Q: What is the target?

A: It is a bacterial NAD(P)-dependent oxidoreductase of the SDR family. The sequence may represent just one domain.

Q: Where does the binder sit, given these sequences?

Target: MPAFSARRVIVTGAGKGIGRATAVMLSRRGAQVIALSRSEADLASLAAETGCRTIAVDLADPEATRAAARAALPADLLVNNAGTTELDPFLELPEAHLDLLYSVNLRSPMILAQEYARALVAEGRKGAIVNVSSMSAFIGFRDHAAYCASKAGLDGMTRVMAVELGPLGIRVNPSTPPSPSRRWR

Starting 64-residue minibinder: DKEFIRELIFTFLALAVATGDVDLVEEIVEYVRENDDDDGELLEQVYAYIDENDGFEEYKRRRR

The predicted pose of the binder on its target:
């Protein structure tokens, strides 16, 4: 039997990249994917390949994000993969780019996880959340100040979510490996 | 692209650990063991990830 048979899995940022590859592989393993992405064309392409459900949403908009989260329910698993980046030398980093990266890379996973977890608790069901992160959460890269900050914030939130949601039967994990030397400090 | 594959591996490893799917964890470890050309660094990181998570105590002790 496929490992994810009959499981309903929300995947954000599913239109391209890691999120798309994840959605395709989950579908091949029997999951019922609910794919969230901004691009209707990418979602149409993904649906043609996999037969998944699709929800077009701009995750920078918190009200649209919450509505999309609710529309994606019920679900058994949540993959918070959506992310964007804007590369700016630190002395030229516009506040608007910082706001954008926080809204997509940090706030949207919070909103998705809140709606998903609230529904699980109300229904007395267990679940799991994966917050897709980056080595940028731990390692500074040139021109990546806003991106690194957003991913470090996501990792911090992931740890608190694990502490709070675990007792409720909802496992929460990041997708980044621990550093072999000095990852946590 | 090696970085893409690495990220995809850890995304699925996180899913497997979060769902308690020991068979998928073993499948990922075997794939990495057969395809790791980075002096075992990726495999070491995979084992470190597994070691940090509860629910896999028998697997952690055996170290595959």
């Amino acid at each position: 039997m496929p490992a994810f048979s009959a499981r309903r899995v929300i995947v954000t940022g599913a239109g391209k990249g890691i999120g798309r590859a994840t959605a395709v592989m989950l579908s091949r393993r029997g999951a019922q994917v609910i794919a969230l992405s901004r691009s209707e064309a990418d979602l149409a392409s993904l649906a043609a390949e996999t037969g998944c459900r699709t929800i077009a949403v701009d995750l920078a908009d918190p009200e649209a994000t919450r509505a999309a989260a609710r529309a994606a329910l019920p679900a058994d698993l949540l993959v918070n993969n959506a992310g964007t980046t804007e590369l700016d030398p630190f002395l030229e980093l516009p506040e608007a780019h910082l706001d954008l990266l926080y809204s997509v890379n940090l706030r949207s996973p919070m909103i998705l996880a809140q709606e998903y977890a609230r529904a699980l608790v109300a229904e007395g069901r267990k679940g799991a959340i994966v917050n897709v992160s980056s080595m940028s959460a731990f390692i500074g890269f040139r021109d990546h100040a806003a991106y690194c900050a957003s991913k470090a914030g996501l990792d911090g939130m992931t740890r608190v979510m694990a502490v709070e949601l675990g007792p409720l039967g909802i496992r929460v994990n990041p997708s980044t490996p621990p550093s072999p030397s000095r990852r946590w400090r | 692209d090696k970085e893409f594959i690495r990220e995809l591996i850890f995304t699925f490893l996180a899913l497997a650990v979060a769902t308690g799917d020991v068979d998928l964890v073993e499948e990922i470890v075997e794939y990495v063991r057969e395809n790791d050309d980075d002096d075992g660094e990726l495999l070491e990181q995979v084992y470190a990830y597994i070691d940090e998570n509860d629910g896999f105590e028998e697997y952690k002790r055996r170290r595959r």

A: It lies across the target's helix around I18 to R29, strand residues including L77, V79 and V130, and the stretch from N173 to P178. All structures and binding effects here are computed with a model, not measured. Each trial edits the baseline, the best binder so far.

Q: What does F10I do in the binder's first helix?

A: Predicted affinity decreases. The phenylalanine rests against target P177, whereas isoleucine meets S175 instead. A flat ring probably suits the proline better.

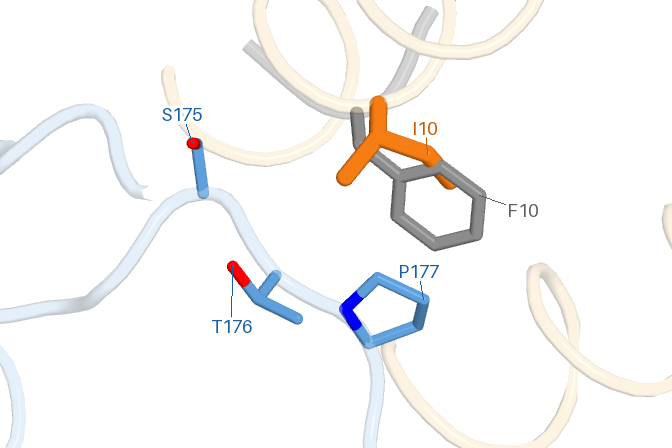
F10I near target S175, T176 and P177, with the old side chain gray, the new one orange and target residues blue. Here and below, any dashes link polar atoms that lie close in one sampled model; a bond that most other predictions lack is treated as absent in the text.

Q: And F10M/E27Q/Y49F, spread over three helices?

A: Predicted affinity decreases sharply. Methionine still reaches target P177, but glutamine gives up the salt bridge to target R29. Without its hydroxyl, residue 49 loses its hydrogen bond to the target's P174 backbone, and its packing with T176 and P178 also goes. Either polar loss could matter.

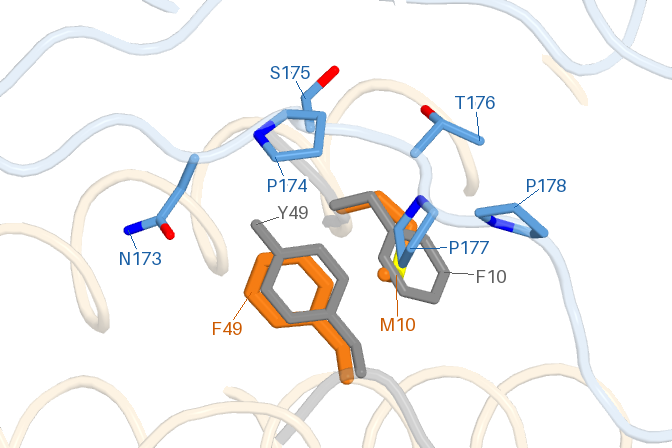
Y49F and F10M beside target N173 to P178.

Q: What about A14L/L15K/A18V, all in the first helix?

A: The set is predicted to be very harmful, and no reliable binding position emerges. In the baseline, A14 fits against target V130 and S175, and L15 against V79 and V130. Crowding, or a charge among those valines, may be responsible.

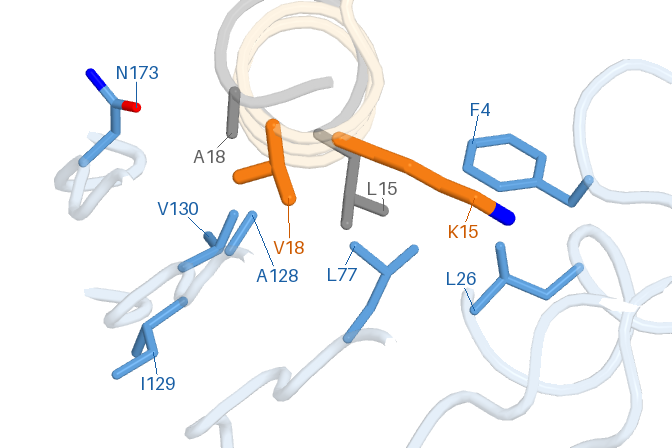
L15K and A18V laid onto the baseline's pose, near target L77, A128, V130 and N173.

Q: How does F4Y/L8I/F12L fare?

A: It is far inferior by the score. Tyrosine adds a hydrogen bond to the target's G17 backbone but leaves A21. Isoleucine trades target M25 for I18, and leucine keeps only M25 from F12's patch of T22, M25 and L26. Thinner coverage of this helix may outweigh the new bond.

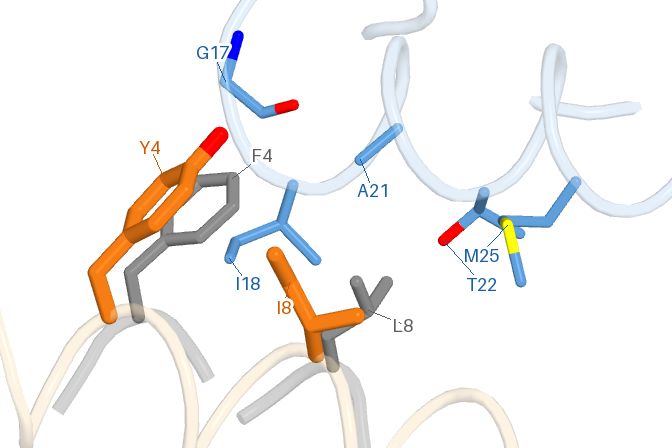
F4Y and L8I against target G17, I18, A21, T22 and M25.

Q: What happens with F12S/T19E/N53T?

A: Predicted affinity decreases greatly. Glutamate leaves target L77 for F4 and a salt bridge with R7. However, little serine only grazes target M25, and threonine drops the loop's hydrogen bond to target N173. The added charge pair evidently cannot compensate.

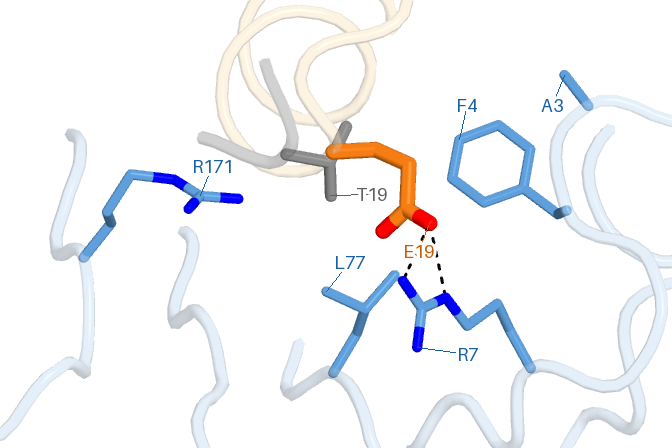
T19E among target F4, R7 and L77.

Q: And F4I alone?

A: This edit is predicted to be harmful. The binder's ring covers target G17, I18 and A21, while isoleucine just brushes I18. Glycine and alanine leave room that a broad side chain probably fills better.

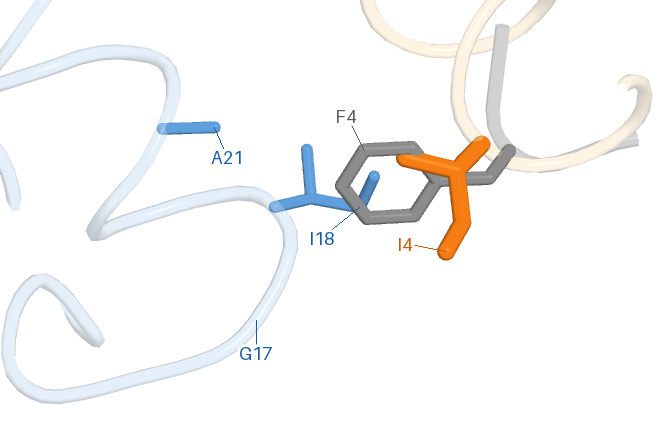
F4I beside target G17, I18 and A21.

Q: What does T11F/A18Y/E52L do?

A: It is much inferior by the score, with no dependable placement. Baseline T11 lightly touches target I18, T22, V132 and S175, binder A18 skims target A128, R171 and N173, and E52 meets target P178. Two new rings may overfill the space under the first helix.

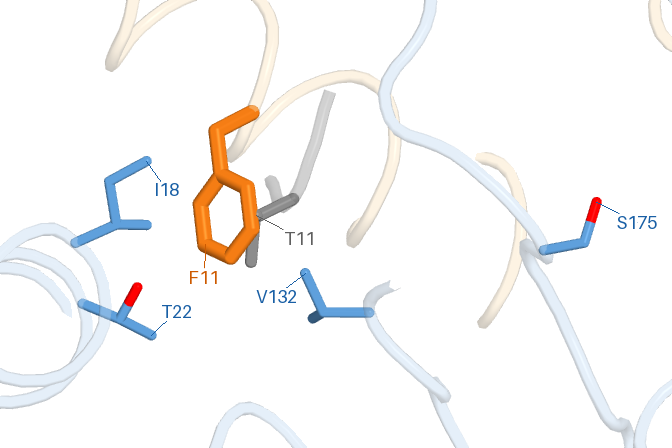
T11F near target I18, T22, V132 and S175.

Q: What about T11I?

A: Predicted affinity increases, and this becomes the baseline. Threonine's glancing contacts give way to firm packing against target V132. Isoleucine keeps the branched shape but is longer and lacks the hydroxyl, which likely suits this greasy spot.

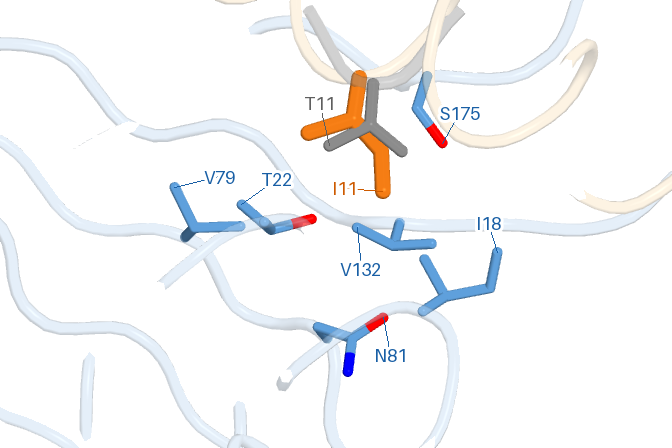
T11I surrounded by target I18, T22, V79, N81, V132 and S175.

Q: How does L8F/L15I/E52M compare?

A: It is predicted to be harmless but no real gain, so the baseline stays. Residue 8 exchanges target T22 for I18, residue 15 exchanges target V130 for L77, and methionine keeps target P178. These hydrophobic replacements seem to redistribute the packing.

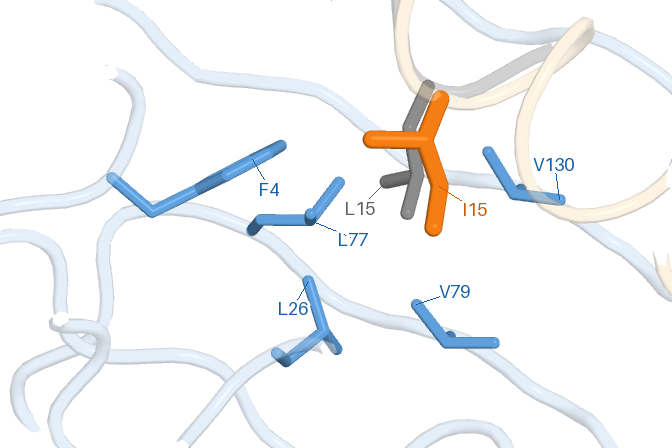
L15I near target F4, L26, L77, V79 and V130.

Q: And E7Q/N53Y/R62L?

A: This is superior by the score, and all three edits carry forward. Glutamine keeps target I18. Tyrosine replaces the loop's hydrogen bond to target N173 with packing against N173 and P174. In the fourth helix, leucine reaches target V163, where arginine had no stable partner. Added packing may explain the gain, although binder Y49 loses target P178 and no edit is isolated.

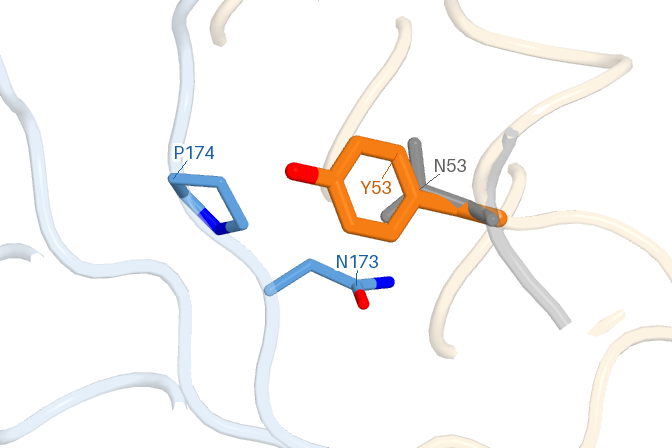
N53Y beside target N173 and P174.

Q: What comes of D1N/D21N/Y59I?

A: The trio is predicted to be helpful and joins the baseline. Loop residue 1 stays off the target, loop residue 21 still grazes target A3, and residue 59 in the fourth helix loses a faint touch on target V163. Binder Y53 also lets go of target P174. Two negative charges disappear, but the contacts do not explain the improvement.

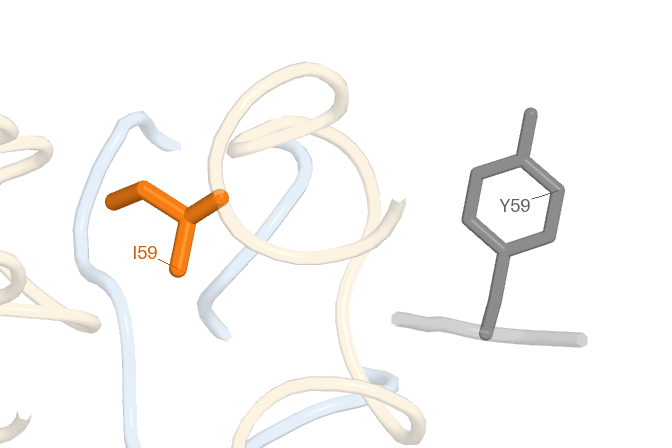
Y59I, with the old binder laid onto the new pose and no target residue close enough to draw.

Q: How about Q7F/L15P/Y49H?

A: Predicted affinity decreases steeply, and the binder's placement becomes uncertain. Baseline Q7 meets target I18, L15 sits against target F4, V79 and V130, and Y49 bonds to the target's P174 backbone. Proline may disrupt the first helix, and histidine may be too short for that bond.

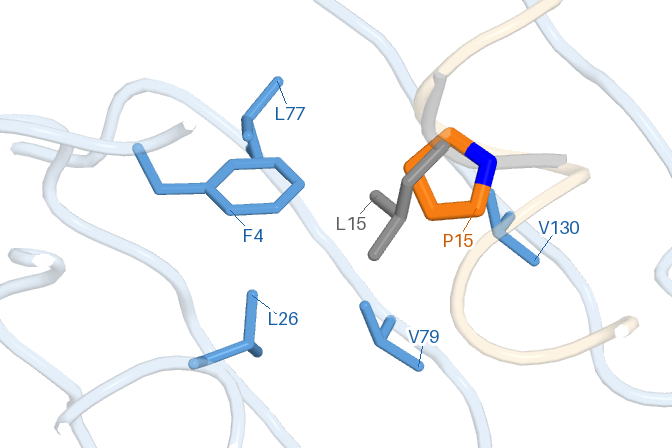
L15P laid onto the baseline's pose, near target F4, V79 and V130.

Q: What does L8K/A18S/E27D do?

A: By the score, it is far inferior. Serine gains a hydrogen bond to target N173, as does binder Y53. Yet lysine only skims target I18 and A21, where leucine packs against both plus T22 and M25. Aspartate keeps the charge but loses target R29, probably for lack of reach.

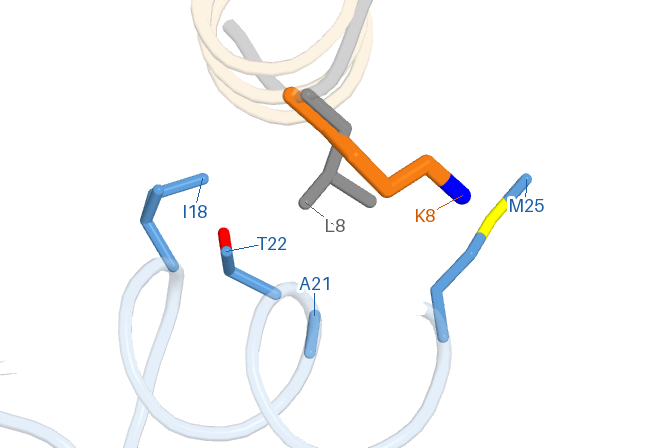
L8K facing target I18, A21, T22 and M25.

Q: And F4W/I11Y/L15F?

A: These edits are predicted to be strongly harmful, leaving no trustworthy complex. All three enlarge side chains already seated on the target, at G17, I18 and A21, at V132, and at F4, V79 and V130 respectively. Overcrowding is a plausible cause.

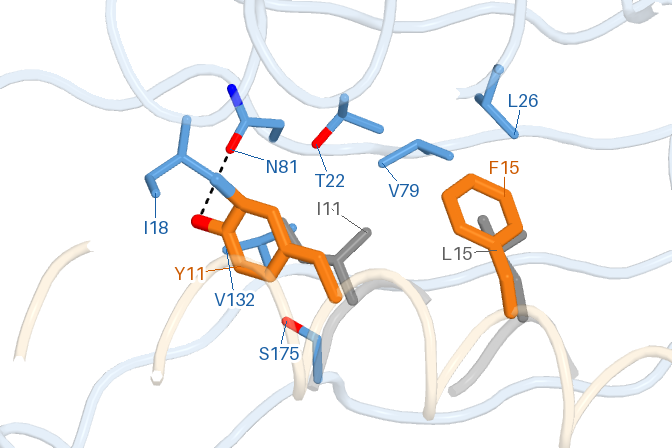
I11Y and L15F near target I18, T22, L26, V79 and V132.

Q: What about L15F/E27Q/Y49L?

A: Predicted affinity decreases markedly, again without a credible placement. A ring replaces the leucine beside target V79 and V130, while the groups bonding to target R29 and P174 are removed. Their separate costs are unknown.

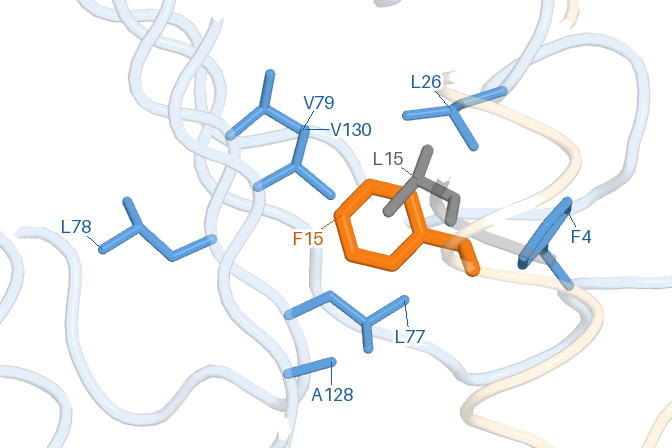
L15F among target F4, L26, L77, V79 and V130.

Q: How does F10K/V17S/N21L turn out?

A: It is predicted to be very harmful. Leucine moves from brushing target A3 to packing against target F4, and serine, like valine, only skims target R171 and N173. Lysine leaves target P177 for S175, while binder A48 and Y49 lose target P178 and T176 respectively. A looser hold on this loop may be the cause.

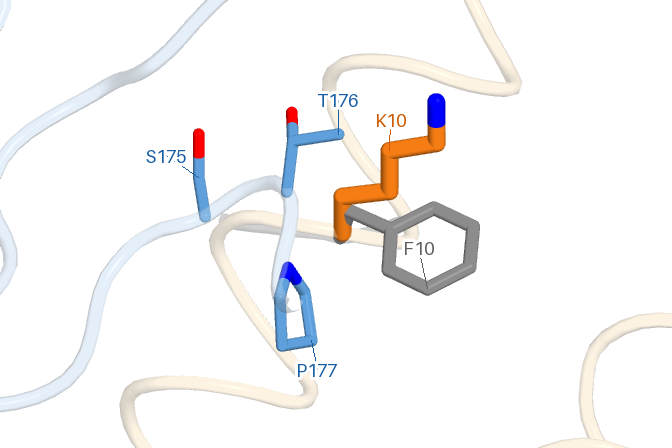
F10K beside target S175, T176 and P177.

Q: Which design is best overall?

A: The baseline carrying D1N/E7Q/T11I/D21N/N53Y/Y59I/R62L is far superior to the start by the score, with a confidently modelled interface.

Its sequence: NKEFIRQLIFIFLALAVATGNVDLVEEIVEYVRENDDDDGELLEQVYAYIDEYDGFEEIKRLRR

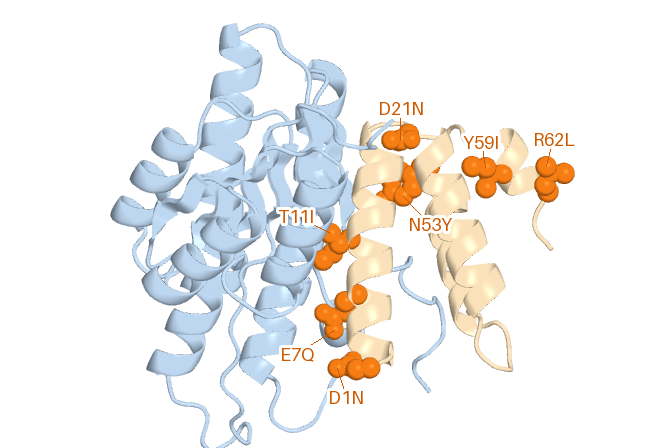
The final complex, with the target pale blue, the binder pale orange and side chains that differ from the start as orange spheres.

Q: What does this target want from a binder?

A: The predictions favor a closely fitted hydrophobic face on the first helix. Binder F4, L8 and F12 cover the target's helix, F10 meets target P177, and I11, A14 and L15 fit against the target's valines. Single edits support phenylalanine over isoleucine at 4 and 10, and isoleucine over threonine at 11.

Combined edits suggest keeping binder E27 for its salt bridge to target R29 and Y49 for its hydrogen bond to the target's P174 backbone, with Y53 lying against target N173. They argue against rings at binder 11 and 15, lysine at 8, 10 or 15, proline in the first helix, a smaller residue at 12, and giving up hydrophobic coverage for a new polar bond.